# Fitting a minibinder to UPF0102 protein GH816_06455

A tryptophan stands on a helix of the target, UPF0102 protein GH816_06455 from Pseudomonadota. Leucines and arginines share its helix, and nearby lies a proline flanked by glutamates. An 89-residue minibinder faces this site with a five-stranded sheet. Every structure and binding outcome here comes from computation rather than experiment.

Target sequence: MPSRQQLRGLWAQQRAKDHLVSQGLRFIAENVGYRCGELDLIMADGDGLVFVEVRWRLSSRFGGALASVTRSKRQRLIRAAQCYLAATHLGRDRMAGLVAARFDVVGVEPEGLVWVPNAFGLDHDALGVRSL

Starting binder: MSLKDQVKEALESYEGLDLVDEGDDKLNFQADYAGGLLMVATIFTEDGIKVALNYISADGSKMLEDHHLVQTADQVKDRLDEFIEEIEQ

Backbone model:
């Protein structure tokens, strides 16, 4: 039997996916795993690639969903995204400058959802501060 | 006494429904139900009680969601009872 925590996670991810689709993003993949981390959702926004981290939260106090993604977690997510980009046609297009990529964070609660577009970038946390 | 206290008592009367979060204007309950997760959220506003009901089955294949605006604790119970029946269908 899945735990309540596992079911809340699954529920939250489905709600995030449905919301992003309703906002015009296109679903590509979910739960894409590598040794260093897992990518919750991979979406397209026009020609751009969007990696989405989904967070369960019970309160928006103190920064909410964005604050819950630690520097260590961001580094793991960036490494997982780089593995994805290297392994796919989208990754080759990104390396050739044909595809932009970003990270979004979605915080989900029973009473609502907060979407933080462009919460951090691939180069920003991996190589220090850089403008995107 | 208060409407929030009345709703809290009403929801605590359900076996297995646990209070998991409480704020000044909200009560959130959860239960293991039919192998899945039932989530009951209430938000107390000037317009009444906003009720968000959510269910996800153990394998994630069944997801149900209802939202209501009601005025009384009895109405909260009515919406929850109807939702539970829907889960069982």
């Amino acid at each position: 039997m899945p735990s309540r925590q596992q079911l809340r996670g699954l529920w939250a991810q489905q709600r995030a996916k449905d919301h992003l689709v309703s906002q015009g993003l296109r679903f590509i993949a979910e739960n894409v795993g590598y040794r260093c981390g897992e990518l919750d959702l991979i979406m397209a926004d026009g020609d751009g690639l969007v990696f989405v981290e989904v967070r369960w939260r019970l309160s928006s106090r103190f920064g909410g969903a964005l604050a819950s993604v630690t520097r260590s977690k961001r580094q793991r997510l960036i490494r997982a995204a780089q593995c994805y980009l290297a392994a796919t046609h989208l990754g080759r297009d990104r390396m050739a400058g044909l595809v932009a990529a970003r990270f979004d964070v979605v915080g989900v609660e029973p009473e609502g959802l907060v979407w933080v577009p462009n919460a951090f970038g691939l180069d920003h946390d991996a190589l220090g501060v850089r403008s995107l | 006494m208060s409407l929030k206290d009345q709703v809290k008592e009403a929801l605590e009367s359900y076996e297995g429904l646990d209070l998991v979060d409480e704020g000044d204007d909200k009560l959130n309950f959860q239960a293991d139900y039919a192998g899945g997760l039932l989530m009951v959220a209430t938000i107390f506003t000037e317009d009444g009680i906003k009720v968000a009901l959510n269910y996800i089955s153990a394998d994630g294949s069944k997801m149900l969601e209802d939202h209501h605006l009601v005025q009384t604790a009895d109405q909260v119970k009515d919406r929850l009872d109807e939702f539970i029946e829907e889960i069982e269908q």

At the start, binder Met39, Asn54, Ile56 and Met63 surround that tryptophan, target Trp11. Binder Leu37 lies against target Arg4, Leu7 and Arg8, while binder Asp18 and Asp32 form salt bridges with target Arg4. All mutations below are in the binder, and each variant is built on, and compared with, the best design so far.

## The binder's loops and sheet face

What happens with aspartate in place of Gly23, asparagine in place of Gly35 and aspartate in place of Glu46? Computed binding goes up, and all three are carried forward. Binder positions 23, on the first strand, and 46, in a loop, have no lasting target contact before or after. In another loop, Gly35 grazes target Met1 and Leu7, whereas Asn35 grazes only Met1. Binder Asn54 gains a hydrogen bond to the backbone of target Pro110, which may help, but no single mutation can be credited.

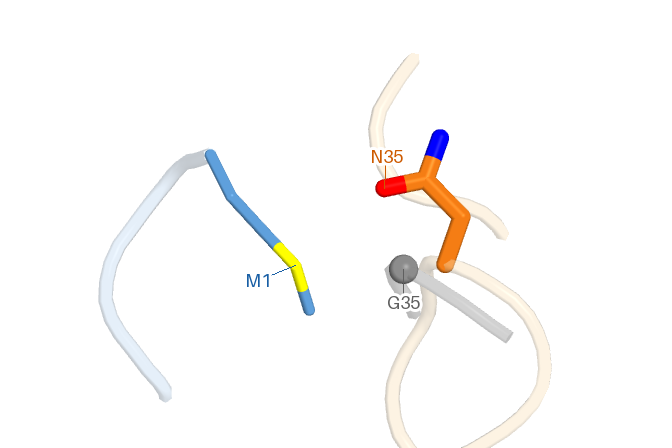
Asparagine in place of Gly35 beside target Met1, with the old side chain gray, the new one orange and the target blue. Here and below, any dashes link polar atoms that lie close in one sampled model; the text counts only contacts that most of the models share.

How does threonine in place of Ala52 fare? The variant is a poorer predicted binder and is set aside. On the fourth strand, alanine rests against target Glu111, while threonine only brushes target Pro110. Binder Asp21 gains a salt bridge to target Arg57, but binder Asn54 loses its hydrogen bond to Pro110 and binder Glu65 its packing against target Arg15. A branched side chain may sit awkwardly against this target loop.

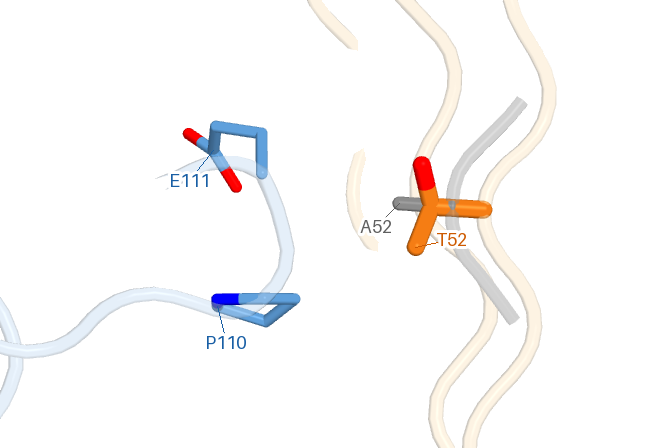
Threonine in place of Ala52, with target Pro110 and Glu111.

What about proline in place of Gly36, proline in place of Ala58 and serine in place of Met63? Computed binding drops sharply, with no reliable bound arrangement, so none is kept. Beforehand, Gly36 grazes target Met1 and Leu7, Ala58 meets target Pro2, and Met63 lies against target Gln14. Proline restricts the backbone and removes an amide hydrogen, which could disturb the third strand at position 36, and serine lacks methionine's reach. These effects cannot be separated.

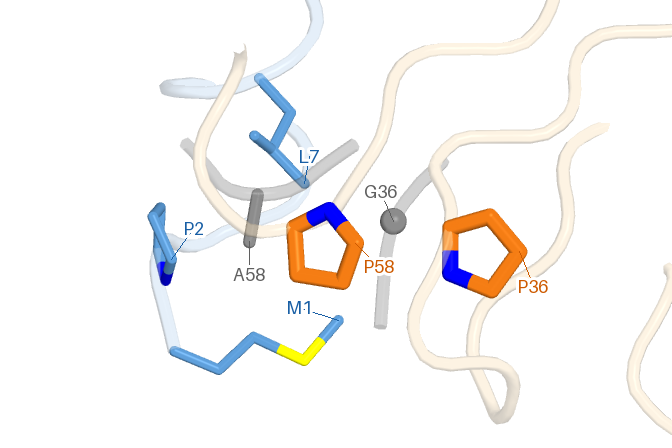
Prolines in place of Ala58 and Gly36, laid onto the earlier pose with target Met1, Pro2 and Leu7.

## Facing the target's helix

What follows from proline in place of Asp18, glutamine in place of Ala31 and glutamate in place of Met39? The set is expected to reduce affinity greatly and is dropped, as no convincing complex emerges. Proline cannot supply Asp18's salt bridge to target Arg4, a residue Ala31 only skims. Met39, on the third strand, nestles against target Trp11 and Pro110, where burying a charged glutamate would probably be costly.

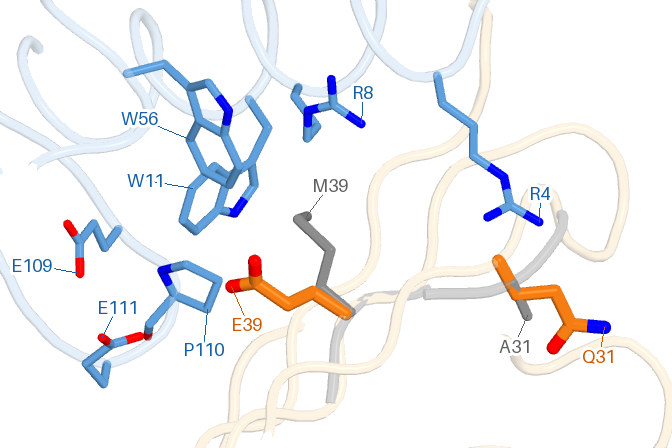
Glutamate in place of Met39 and glutamine in place of Ala31, laid onto the earlier pose near target Arg4, Trp11 and Pro110.

How does the design respond to lysine in place of Leu37, histidine in place of Met39 and glutamate in place of Met63? It becomes a far poorer predicted binder with no settled position on the target, and the mutations are discarded. Leu37 had covered target Arg4, Leu7 and Arg8, Met39 target Trp11 and Pro110, and Met63 target Gln14. Even arginine offers a hydrocarbon stem for packing, so making all three binder residues polar plausibly spoils a nonpolar contact surface.

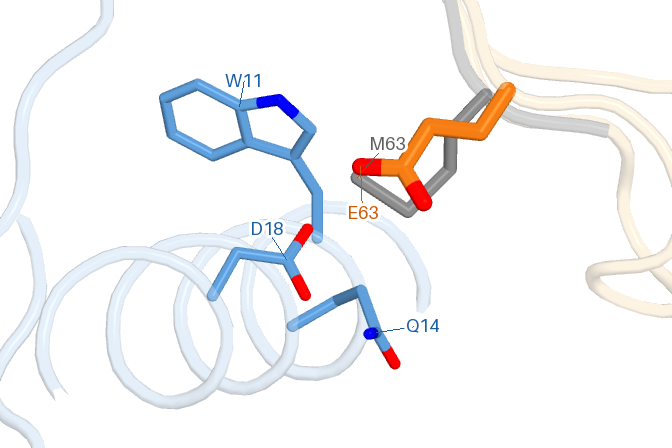
Glutamate in place of Met63, laid onto the earlier pose with the target's Trp11, Gln14 and Asp18.

What comes of methionine in place of Gln30, glutamate in place of Ile43 and leucine in place of Ile56? Computed binding falls steeply, leaving no dependable model of the complex, and the variant is dropped. Methionine cannot replace Gln30's hydrogen bond to target Arg8. Ile43 lies against target Glu111, which could repel a glutamate, and leucine changes the shape that Ile56 presents to target Leu10 and Trp11. Any of these could contribute.

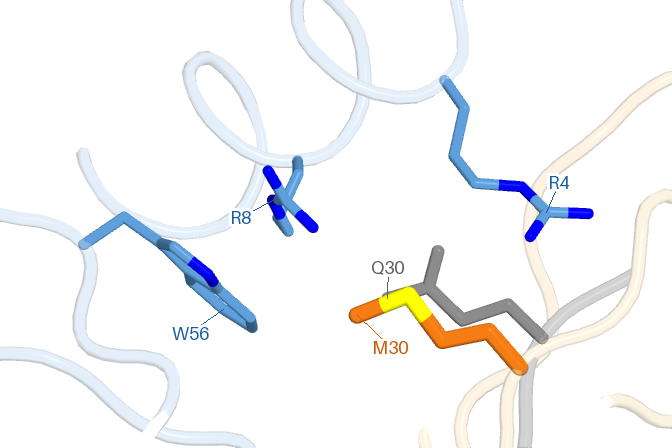
Methionine in place of Gln30, with target Arg4, Arg8 and Trp56.

And glutamine in place of Leu37, asparagine in place of Ala41 and tryptophan in place of Ile56? Predicted affinity is much lower and the binder cannot be placed with confidence, so the best design so far stands. Glutamine puts a polar amide where Leu37 meets the target helix, and asparagine enlarges a residue that lightly touches target Pro110 and Glu111. Tryptophan may be too bulky for Ile56's space beside target Leu10 and Trp11.

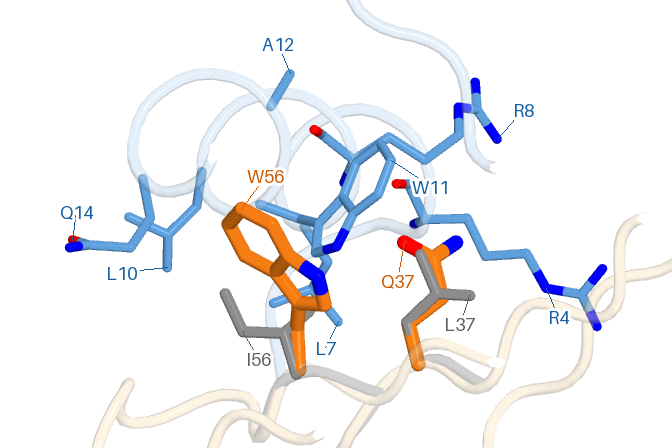
Glutamine in place of Leu37 and tryptophan in place of Ile56, laid onto the earlier pose near target Arg4, Leu7, Arg8, Leu10 and Trp11.

What is the effect of asparagine in place of Gln30, asparagine in place of Asp32 and leucine in place of Ile56? Together they are expected to reduce affinity severely, give no trustworthy pose and are not kept. Each looks conservative. Yet the shorter amide at 30 may not reach target Arg8, a neutral residue at 32 cannot form a salt bridge with target Arg4, and leucine again alters the surface facing target Leu10 and Trp11.

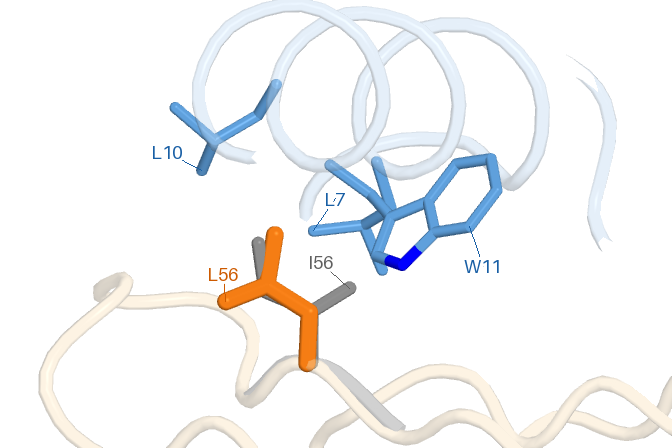
Leucine in place of Ile56, laid onto the earlier pose with target Leu7, Leu10 and Trp11.

## The binder's second strand and helices

What does glutamate in place of Asn28 do? Computed binding stays about level, and the variant is not adopted. Asparagine only grazes target Glu111. Glutamate forms a salt bridge with target Arg57 but sits near the negative charges of target Glu109 and Glu111, so attraction and repulsion may cancel. Binder Glu65 also stops packing against target Arg15.

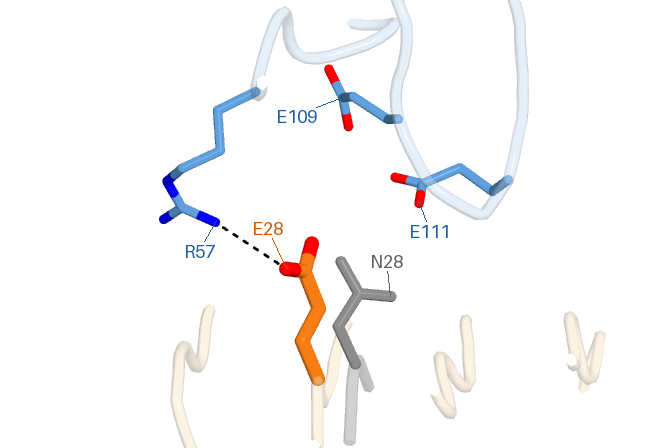
Glutamate in place of Asn28, with target Arg57, Glu109 and Glu111.

What if glutamate in place of Asn28 comes with lysine in place of Ser13 and lysine in place of Ile84? This is a better predicted binder, and all three mutations stay. Glu28 has the same mixed neighbors, and the other two positions, on the binder's helices, make no steady target contact before or after. Binder Asp21 now pairs with target Arg57, binder Ile56 reaches target Leu7, and binder His67 meets target Glu111. Binder Gln30 loses its hydrogen bond to target Arg8, and binder Glu65 its packing against target Arg15. Since Glu28 alone changes little, the lysines may act indirectly, though the contacts do not show how.

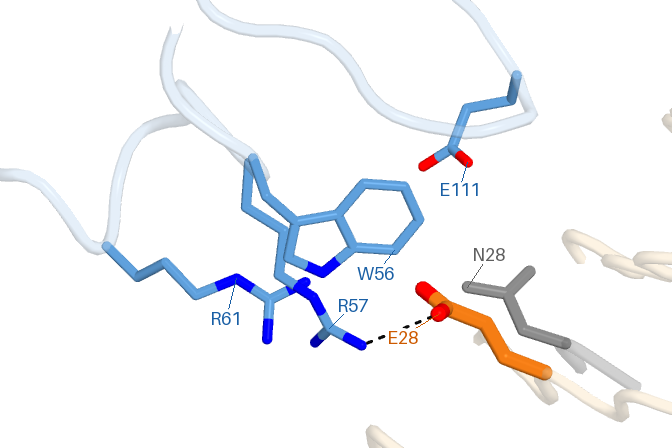
Glutamate in place of Asn28, with target Trp56, Arg57, Arg61 and Glu111.

## The middle strands

How does leucine in place of Ile56 fare alone? Computed binding goes down a long way, so isoleucine remains. Both residues touch target Leu7, Leu10 and Trp11, and binder Met63 even gains contact with target Arg15, so the contacts do not explain the loss. Isoleucine branches closer to the backbone and favors strands, which may matter here. This mutation could also have contributed to the losses in both earlier variants that contain it.

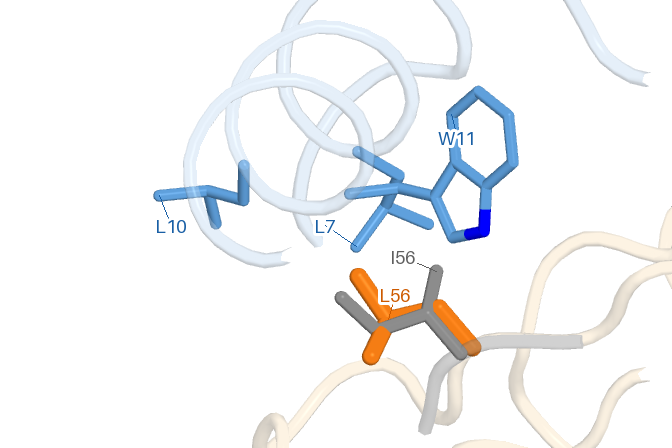
Leucine in place of Ile56, with target Leu7, Leu10 and Trp11.

What changes with aspartate in place of Gln30? The mutation is expected to enhance affinity and is carried forward. By now glutamine only skims target Arg4 and Arg8, whereas aspartate forms salt bridges with both and rests against Arg4. Negative charge on the second strand appears to suit this positive patch. Elsewhere, binder Asn54 gains a hydrogen bond to target Trp11, binder Met63 meets target Arg15 and binder Asp21 meets target Leu58, while the salt bridges to target Arg57 disappear.

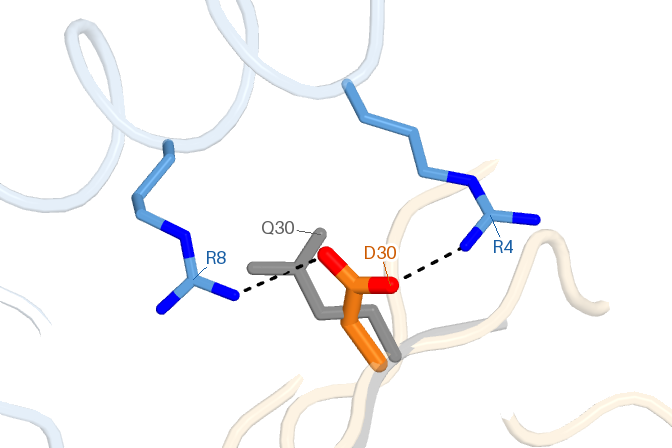
Aspartate in place of Gln30, with target Arg4 and Arg8.

Where does asparagine in place of Ile43 lead? Predicted affinity is essentially unchanged, and isoleucine is retained. Packing against target Glu111 fades to a light touch, and binder Asp21 leaves target Leu58. This suggests that neither contact contributes much.

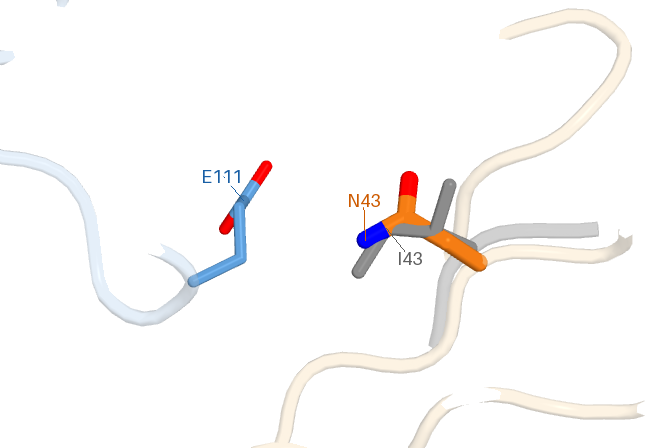
Asparagine in place of Ile43, with target Glu111.

What about aspartate in place of Thr45, phenylalanine in place of Ile56 and glutamine in place of Ser61? The result is a poorer predicted binder, which is set aside. Positions 45 and 61 make no steady target contact in either form. Phenylalanine keeps target Leu10 and Trp11 but loses Leu7. Also gone are binder Asn54's hydrogen bond to Trp11 and the packing of binder His67 and Asp21 against target Glu111 and Leu58, respectively. The ring may fit the helix less well, although its effect is not isolated.

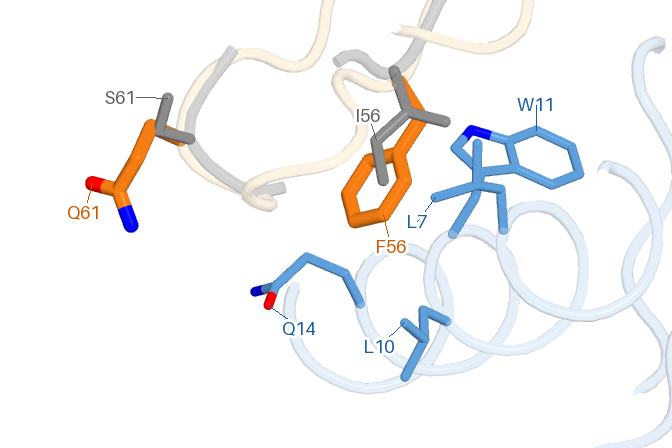
Phenylalanine in place of Ile56 and glutamine in place of Ser61, with target Leu7, Leu10, Trp11 and Gln14.

## The target's proline loop and surrounding arginines

What results from isoleucine in place of Val20, arginine in place of Lys26, serine in place of Ala52 and tyrosine in place of His68? Computed binding rises, and all four join the best design so far. Arg26 keeps lysine's salt bridges to target Glu109 and Glu111 and leans against target Arg61, despite the like charges of that residue and target Arg8. Binder Asp21 and Asp23 now pair with Arg61, and binder Glu28 takes over from Asp30 in pairing with Arg8, which may offset the repulsion.

Ser52, small and unbranched, preserves alanine's contacts with target Pro110 and Glu111. Ile20 still grazes target Arg8 but no longer Leu58, and position 68 stays out of steady contact. The reorganized charges are a plausible cause, but the gain belongs to the whole set.

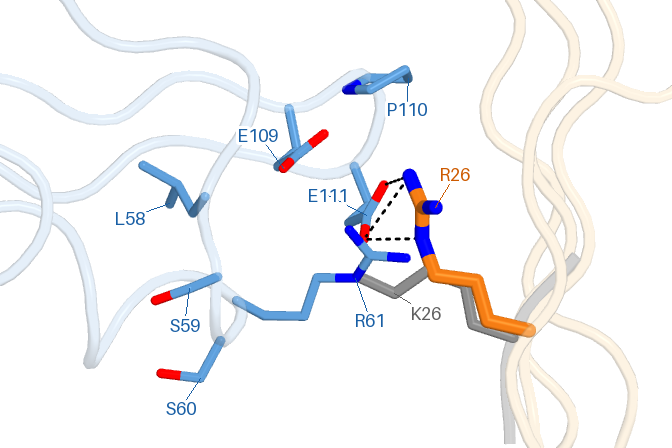
Arginine in place of Lys26, with target residues including Arg61, Glu109 and Glu111.

How do glutamate in place of Asp18, asparagine in place of Ile43, tyrosine in place of Ser52 and arginine in place of Asn54 fare? They are expected to reduce affinity greatly and are discarded. Glu18 keeps the salt bridge to target Arg4, Asn43 hydrogen-bonds to target Glu111, and Tyr52 still meets target Pro110 and Glu111. Arg54 adds contacts with target Trp56 and the backbone of target Glu109 but gives up asparagine's hydrogen bond to target Trp11. Binder Asp21 and Arg26 lose hold of target Arg61, although binder Asp30 and Glu65 gain contacts on the target helix. This mixed picture does not readily explain so large a loss. Since Asn43 alone was neutral earlier, crowding at 52 and 54 is one reasonable suspicion.

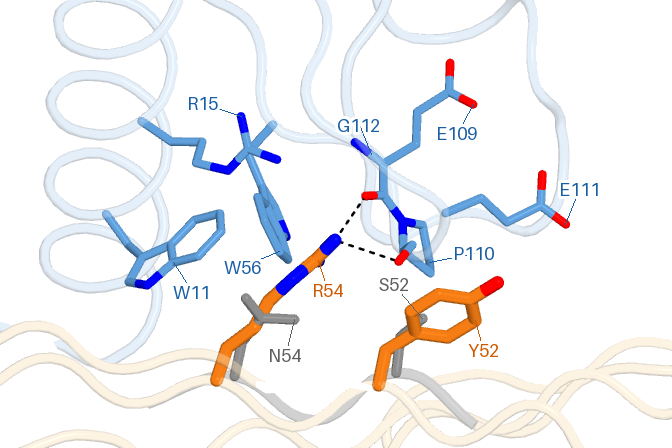
Arginine in place of Asn54 and tyrosine in place of Ser52, near target Trp11, Trp56, Glu109, Pro110 and Glu111.

What happens with aspartate in place of Ile20, alanine in place of Met39 and tryptophan in place of His67? Computed binding plunges, no credible complex is found, and none is kept. Ile20 had only skimmed target Arg8, while Met39 lay against target Trp11 and His67 against target Glu111. Alanine probably leaves a gap beside Trp11, though the new charge at 20 or the larger ring at 67 could also matter.

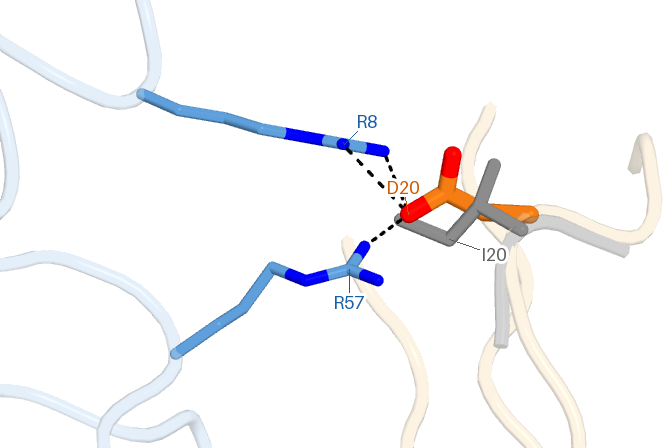
Aspartate in place of Ile20, with target Arg8 and Arg57.

What does serine in place of Ala31 bring? Predicted binding holds about steady, so alanine stays. Either residue, on the second strand, merely brushes target Arg4, and the added hydroxyl finds no new partner on the target.

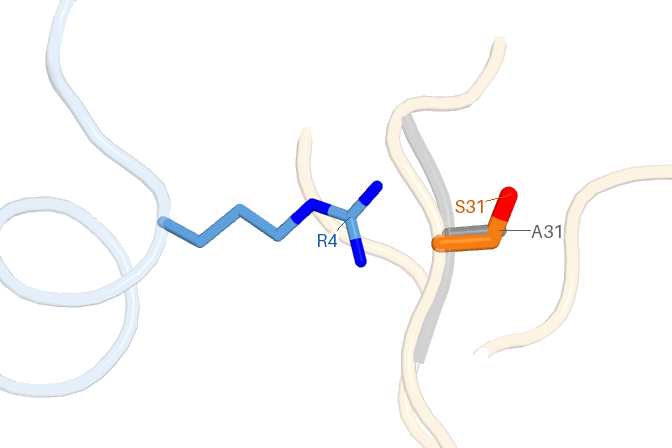
Serine in place of Ala31, with target Arg4.

## The whole interface

The best design overall is the variant that introduces Ile20, Arg26, Ser52 and Tyr68. It also inherits Lys13, Asp23, Glu28, Asp30, Asn35, Asp46 and Lys84. It is a far better predicted binder than the starting design, and its interface is modelled with confidence.

Final binder: MSLKDQVKEALEKYEGLDLIDEDDDRLEFDADYANGLLMVATIFTDDGIKVSLNYISADGSKMLEDHYLVQTADQVKDRLDEFKEEIEQ

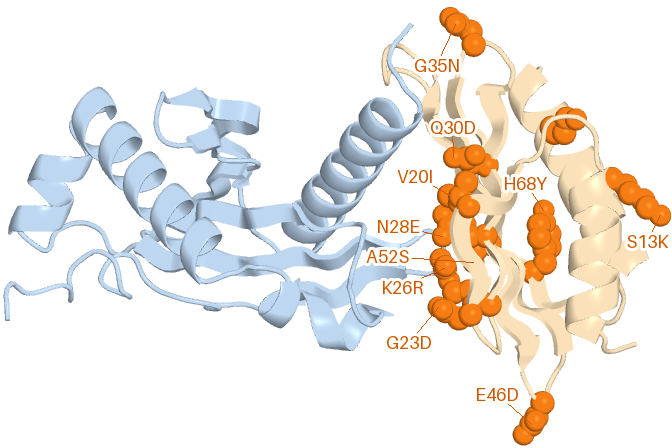
The final complex, with the target pale blue, the binder pale orange and side chains that differ from the start as orange spheres.

The predictions favor a nonpolar center against the target helix. Binder Leu37 covers target Arg4, Leu7 and Arg8, binder Met39 and Met63 flank target Trp11, and binder Ile56 spans target Leu7, Leu10 and Trp11. The evidence is clearest at position 56, where even leucine causes a large predicted loss. Beside this center, binder Asn54 hydrogen-bonds to target Trp11 and the backbone of target Pro110, and a small alanine or serine at binder position 52 fits against the target loop.

Around the rim, the predictions favor complementary charges. Binder Asp18, Asp30 and Asp32 gather at target Arg4, with Asp30 the only mutation to raise computed binding by itself. Binder Glu28 pairs with target Arg8, binder Glu65 with target Arg15, binder Asp21 and Asp23 with target Arg61, and binder Arg26 with target Glu109 and Glu111. The binder tolerates serine at 31 and asparagine at 43.

The predictions argue against leucine at binder position 56 and threonine at 52. On the weaker evidence of combined mutations, they also discourage aromatic rings at 56, bulky residues at 52 and 54, prolines in or beside the contacting strands, and polar or shortened side chains at 37, 39 and 63.